The target was the bacterial regulatory protein AsnC.

Target sequence: MKNALDSQDKRLVAELTRDGQLSPGKVGEATGVTAPTVRSRLKNLMQAGALKVAGLVNPTRVKGLTVALVGISLMSHEQLGEKLDQIGALPRVNWAAAVTGRYDIIVEIVCQEGMDDLYRFLDRDLSQVGGINASESFVVMKSRRKWLLLPDAVIETFTK

Starting minibinder sequence: SPNLKIITIYEAFKKFFDLPKQGFLVALSIRYDEDGNEIATIRYRNPKTNEPEIAISYKLKPRQ

A model of the two together, with the target as the first chain:
């Protein structure tokens, strides 16, 4: 469900999306509200799932990270919601979206050390999900403004 | 389907994944043909030239 942001919330979000390390005091100075008000509003936005403050990774500047995009068409659209949930829960999937157009679902996959992660996704994971009519995979070669929030499975192996 | 070379899905991935390392733009599609065979198509192009995209299709061995 979409959250209605008032004008103060929009200004707070704008400051933090520019620099997530700003203190509540500095956000308050920039937006004309007190630090306690900033803290309260940010808590509500984060609890509502409308805002996340996190460190992001640029995969083109980190050795061992590769990003792939996969378009998926399903055999039956009646299962779109179920398949979206199943695919979105897969360990190396950063996000999955139901889309209009040639494909039913688009997925971003974070791969560590290349081929094995994408291979297992297409060979094992999609087969276990079932009901896949076709897929098309693209490896991201260059990007602009691409920042990743790392999936948990990637974090587990990334820190070893 | 015509007389397509038969390879494993792993062999298809290896071809697909190695091409970007050589500077190619690449896509891998997997779909069923009218006979129910899995078909992998690798499409690739060198972005530094104006040569046309190359598309190569393979029939995939049934999965175990």
């Amino acid at each position: 469900m979409k959250n209605a942001l008032d004008s103060q919330d929009k200004r707070l979000v704008a400051e933090l999306t520019r620099d997530g390390q700003l203190s509540p005091g500095k956000v308050g100075e920039a937006t004309g509200v007190t630090a306690p008000t900033v803290r309260s509003r940010l808590k509500n936005l984060m609890q509502a799932g409308a805002l996340k403050v996190a460190g992001l990774v640029n995969p083109t500047r980190v050795k061992g990270l590769t990003v792939a995009l996969v378009g998926i068409s399903l055999m039956s659209h009646e299962q779109l919601g179920e398949k979206l949930d199943q695919i979105g829960a897969l360990p190396r999937v950063n996000w999955a979206a139901a889309v209009t157009g040639r494909y039913d679902i688009i997925v971003e996959i974070v791969c560590q050390e290349g081929m094995d992660d994408l291979y297992r996704f297409l060979d094992r994971d999609l087969s276990q999900v079932g009901g896949i009519n076709a897929s098309e995979s693209f490896v991201v070669m260059k990007s602009r403004r691409k920042w990743l929030l790392l999936p948990d499975a990637v974090i587990e192996t990334f820190t070893k | 389907s015509p007389n397509l070379k038969i390879i494993t899905i792993y062999e298809a991935f290896k071809k697909f994944f190695d091409l970007p390392k050589q500077g190619f733009l690449v896509a891998l599609s997997i779909r069923y043909d009218e006979d129910g065979n899995e078909i992998a198509t690798i499409r690739y192009r060198n972005p530094k030239t104006n040569e046309p995209e190359i598309a190569i299709s393979y029939k995939l061995k049934p999965r175990q």

All structures and binding effects described here, however plausible, were predicted rather than measured.

The predicted interaction with the target benefited from I9L. In the binder's first helix, I9 had rested against target D123; leucine kept that contact and also reached target Y119. Since the two side chains are the same size, the gain probably came from shape, leucine branching farther from the backbone. This mutant became the parent sequence.

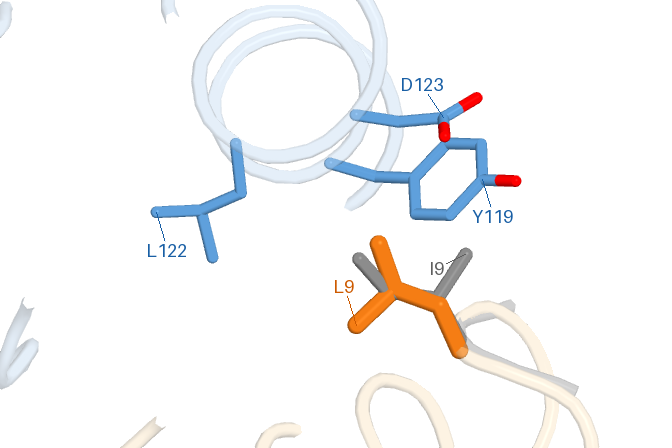
Binder mutation I9L with target Y119, L122 and D123, showing the old side chain in gray, the new one in orange and target residues in blue. The close-ups each come from a single predicted structure, whose polar contacts are dashed; the discussion ignores those that don't recur across predictions.

For the L28Y mutant, binding was expected to be far weaker than that of the parent sequence. L28, in the binder's first strand, had formed a backbone hydrogen bond with target S137, whereas the mutant could not be placed reliably on the target. A bulky phenol ring may have interfered with this strand pairing.

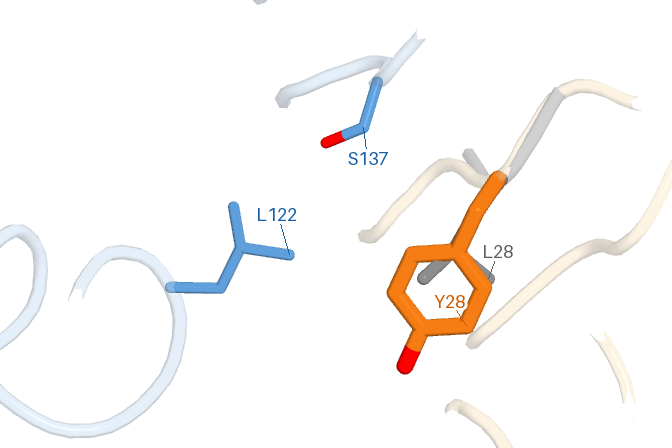
Binder mutation L28Y with target L122 and S137.

When the binder carried P20R+L28F, its computed affinity fell. The helix residue at position 20 exchanged its contact with target M141 for one with V139. F28 preserved the backbone bond to target S137 and touched target L122, but binder F16 lost contact with target L118. An aromatic ring at position 28 may again have crowded the interface, although the two mutations were not separated.

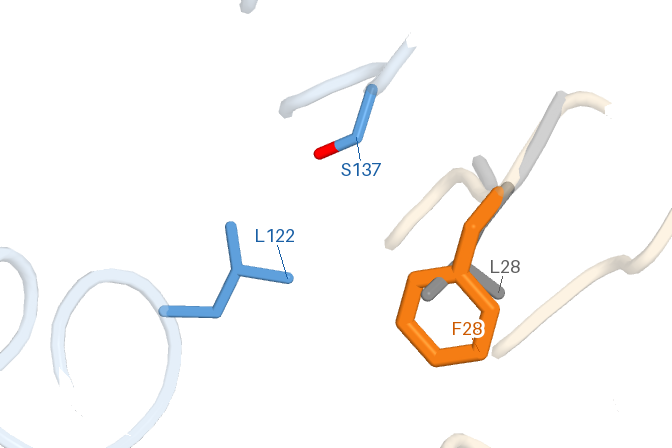
Binder mutation L28F with target L122 and S137.

Judged against the parent sequence, the K14E+S29F mutant's modelled hold on the target was neither firmer nor looser. Helix position 14 made no consistent contact as either lysine or glutamate. On the strand, F29 kept serine's contact with target E136 and added A134, without evident benefit. Neither mutation was retained.

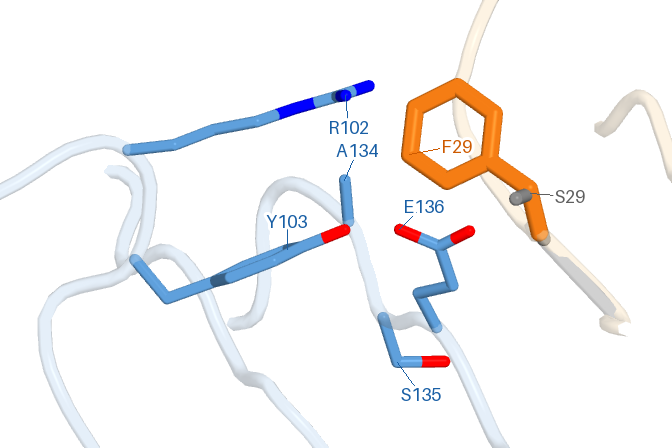
Binder mutation S29F with target R102, Y103, A134, S135 and E136.

The I30Y mutant lost a great deal of predicted affinity. The backbone of binder I30 had been hydrogen-bonded to that of target S135, but no dependable binding geometry emerged with tyrosine. As at position 28, the ring may have been too large to fit beside the paired strands.

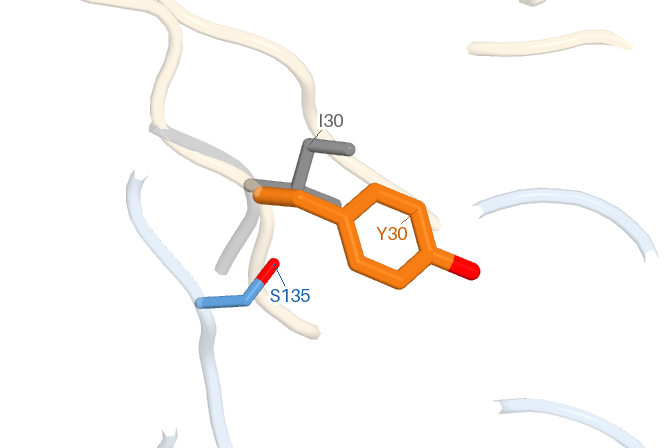
Binder mutation I30Y with target S135.

The modelled interaction suffered severely with L9H+R31I. Binder L9 had lain against target Y119 and D123, while R31, on the strand, only grazed target N133 and A134. The mutant's placement was uncertain. Putting a polar ring into the leucine's packing site seemed the likelier cause, though R31I could have contributed.

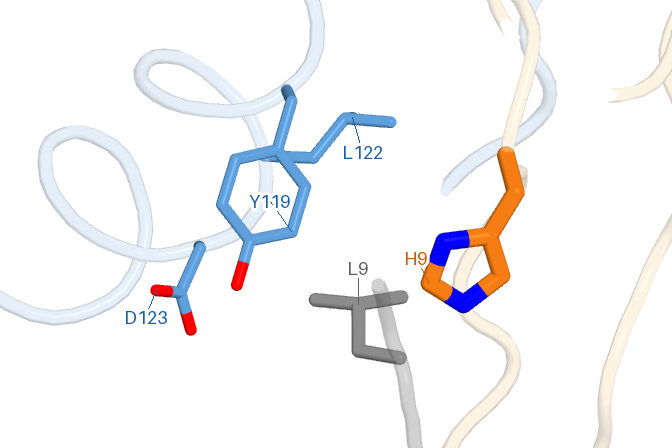
Binder mutation L9H, overlaid on the parent's pose, with target Y119, L122 and D123.

Binding of the I30H+Y32F mutant was expected to fall far below that of the parent sequence. These strand positions had supplied the backbone bond to target S135 and, in the starting design, a contact with target M75; the mutant gave no well-defined complex. Histidine may have been a poor match for an aliphatic site, but the loss of the Y32 hydroxyl was not examined alone.

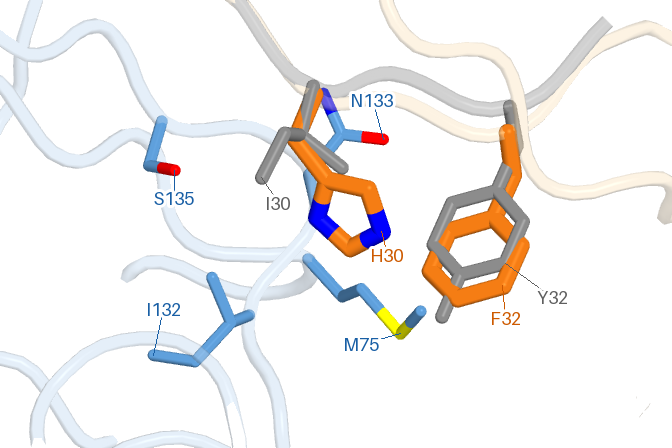
Binder mutations I30H+Y32F with target M75, I132, N133 and S135.

With F13I+S29T, the binder's predicted affinity held steady. In the helix, F13 had contacted target M115, L118 and Y119, whereas I13 met M115, Y119 and L122. Contact between position 29 and target E136 became marginal. Elsewhere, binder Y10 gained a hydrogen bond to target D116, and binder F16 and F17 reached target F138 and L118, respectively. The helix apparently adjusted to the smaller residue, with no net advantage, and the parent sequence was kept.

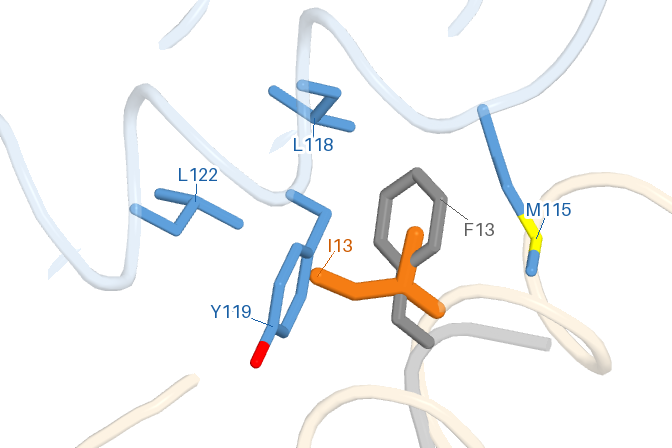
Binder mutation F13I with target M115, L118, Y119 and L122.

Relative to the parent sequence, the I30A mutant's computed hold was looser. Its position on the target was unresolved, leaving the fate of the backbone bond to target S135 unknown. Because a smaller residue was also unfavorable, excess bulk could not explain every loss here; isoleucine probably supplied useful hydrophobic volume and a preference for strand structure.

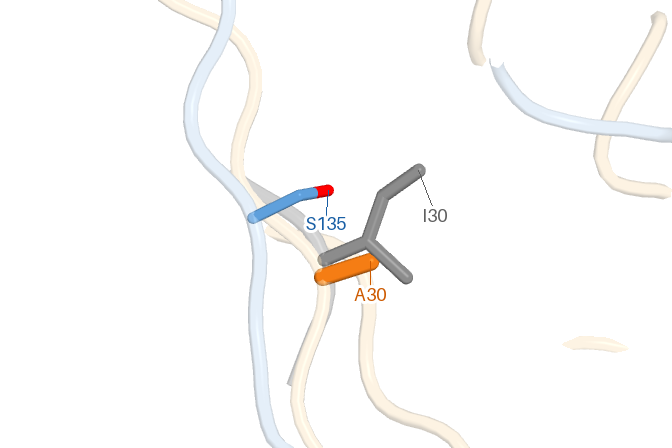
Binder mutation I30A with target S135.

The F16I+S29T mutant lost much of its predicted affinity. From the binder's helix, F16 had bridged L118 in the target's helix and S137 and V139 in its strand, while S29 touched target E136. No trustworthy arrangement was found for the mutant. Since S29T had been tolerated alongside F13I, the shorter reach of isoleucine at position 16 was the more probable cause.

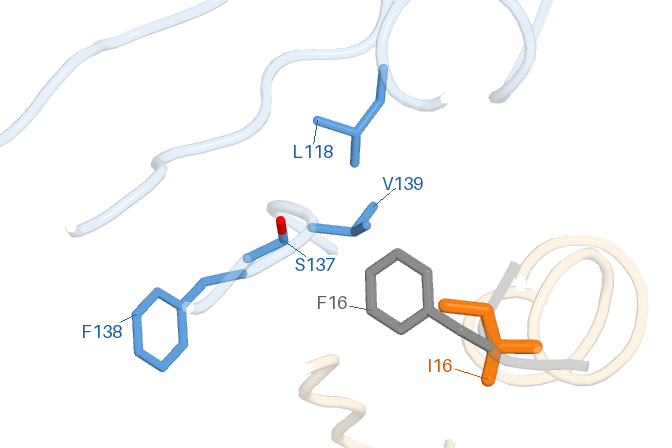
Binder mutation F16I with target L118, S137, F138 and V139.

The computed interaction between the target and the F13V+R31Y mutant improved. V13 kept contact with target M115 and Y119 but gave up L118, and Y31 settled against target A134, which arginine had only brushed. Binder L9, F16 and F17 gained contacts with target L122, F138 and L118, respectively. The last two had also appeared with F13I+S29T, suggesting that a smaller residue at position 13 let its neighbors approach more closely. The gain could not be assigned to either mutation alone, and both entered the parent sequence.

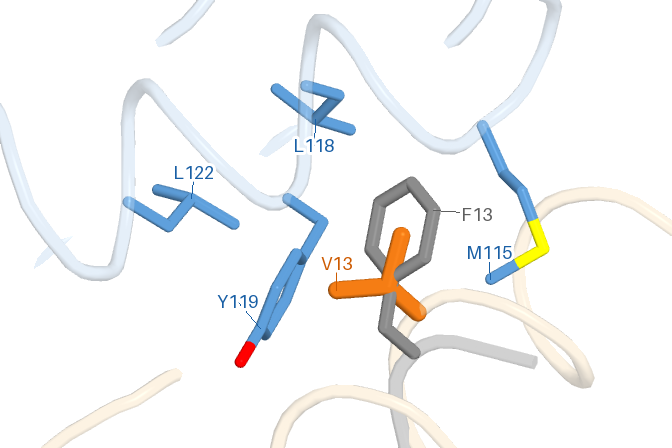
Binder mutation F13V with target M115, L118, Y119 and L122.

For I30S, binding was expected to be weaker than that of the new parent sequence. Serine kept the backbone bond to target S135 and formed a further hydrogen bond with it, while packing against target E136 shifted from binder A27 to S29. The added polar bond apparently did not make up for removing a hydrophobic, β-branched side chain.

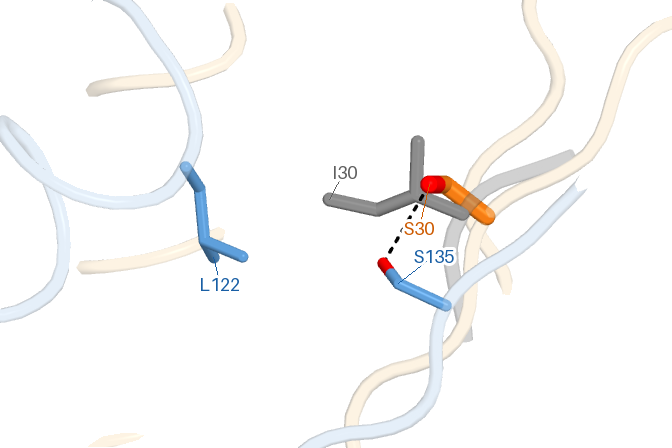
Binder mutation I30S with target L122 and S135.

When the binder carried K14M, its modelled affinity stayed about level. In this parent, K14 touched target M115, and methionine did the same. The positive charge therefore seemed unimportant to the contact, and lysine was left in place.

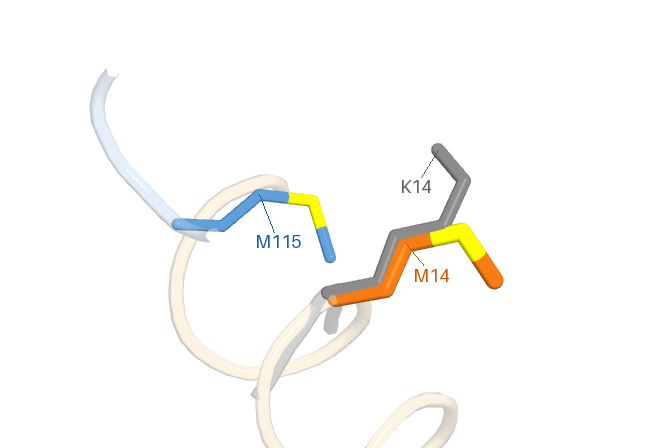
Binder mutation K14M with target M115.

The S29H mutant's predicted grip on the target was on a par with that of the parent sequence. Serine had only skimmed target S135 and E136, whereas histidine leaned on E136. As with the earlier phenylalanine, fuller contact from this strand position brought no clear return, and the mutation was not carried forward.

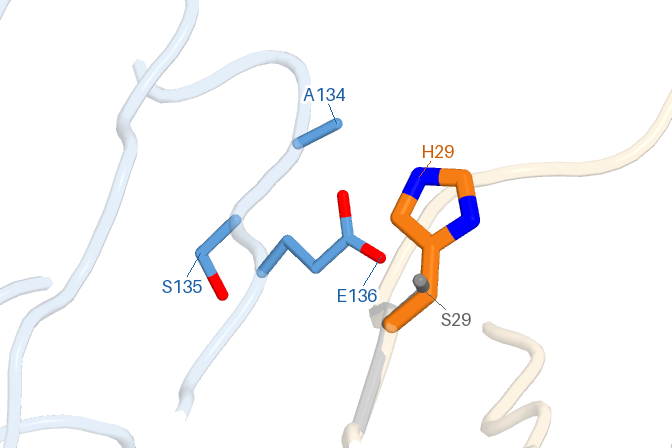
Binder mutation S29H with target A134, S135 and E136.

The V26A+A27S mutant gained predicted affinity. Strand position 26 remained in only glancing contact with target S137 and F138. S27 preserved alanine's packing against target E136 and F138 and added a hydrogen bond to E136. A small hydroxyl donor beside a carboxylate offered a plausible explanation, although a contribution from V26A could not be excluded. This mutant became the parent sequence.

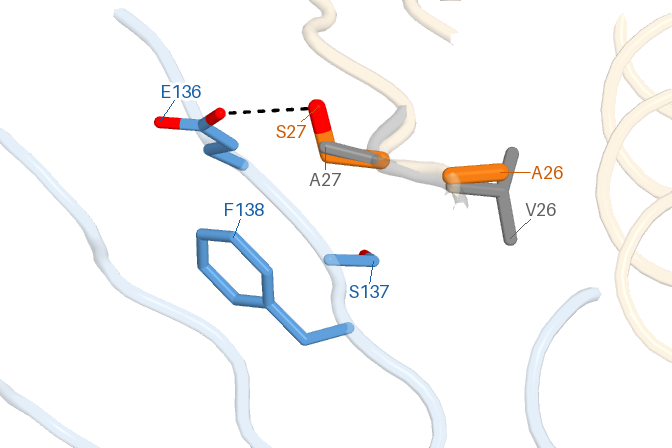
Binder mutations V26A+A27S with target E136, S137 and F138.

The modelled interaction deteriorated sharply with K14Y+F16H. Binder K14 had touched target M115, and F16 had nestled among target L118, S137, F138 and V139; the mutant adopted no convincing bound orientation. Position 14 had tolerated other substitutions, so the smaller, more polar histidine in the largely hydrophobic site of F16 was the stronger suspect.

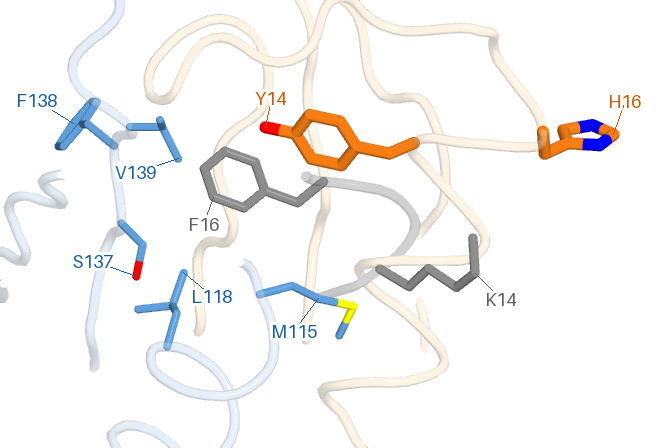
Binder mutations K14Y+F16H, overlaid on the parent's pose, with target M115, L118, S137, F138 and V139.

The S27E+Y32L mutant was expected to bind far more weakly than the parent sequence. E27 still touched target F138, but the hydrogen bond to target E136 gave way to a close approach between two negative charges. Position 32 made only faint contact around target M75 and N133 before and after mutation, so repulsion at position 27 probably accounted for much of the loss.

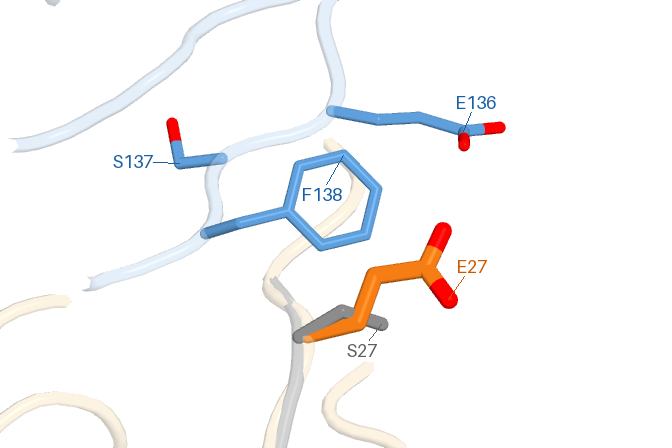
Binder mutation S27E with target E136, S137 and F138.

The best design overall carried I9L+F13V+V26A+A27S+R31Y. It was predicted to bind far better than the starting sequence, and its interface was modelled with confidence.

Final sequence: SPNLKIITLYEAVKKFFDLPKQGFLASLSIYYDEDGNEIATIRYRNPKTNEPEIAISYKLKPRQ

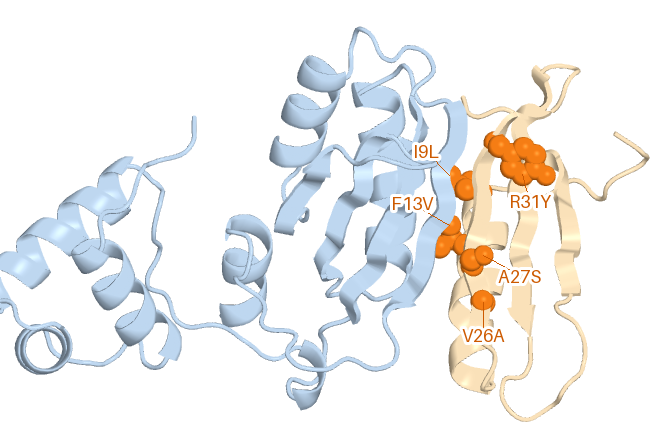
The final complex, with the target in pale blue, the binder in pale orange and side chains that differ from the start as orange spheres.

Taken together, the predictions favored a binder that laid a hydrophobic helix face over target M115, L118, Y119 and L122 while pairing a strand with the backbone of target S135 and S137. On the binder's helix, they favored leucine at position 9 and phenylalanine at 16, with a smaller aliphatic residue sufficient at 13. Binder Y10, F17 and R63 were never varied, but in the final model they supplied, respectively, a hydrogen bond to target D116, broad nonpolar packing and a salt bridge to target D123. Binder P20 and L25 covered target M141.

On the binder's strand, the preferred residues were a small hydrogen-bond donor at position 27, facing target E136, leucine at 28 and isoleucine at 30. Alanine at 26 and tyrosine at 31 were favored as parts of double mutants, whereas positions 14 and 29 accepted varied side chains without benefit. The predictions argued against aromatic rings at 28 or 30 and against small or polar residues at 30. On the evidence of double mutants, they also disfavored histidine at 9, histidine or isoleucine at 16, and a negative charge at 27 beside target E136.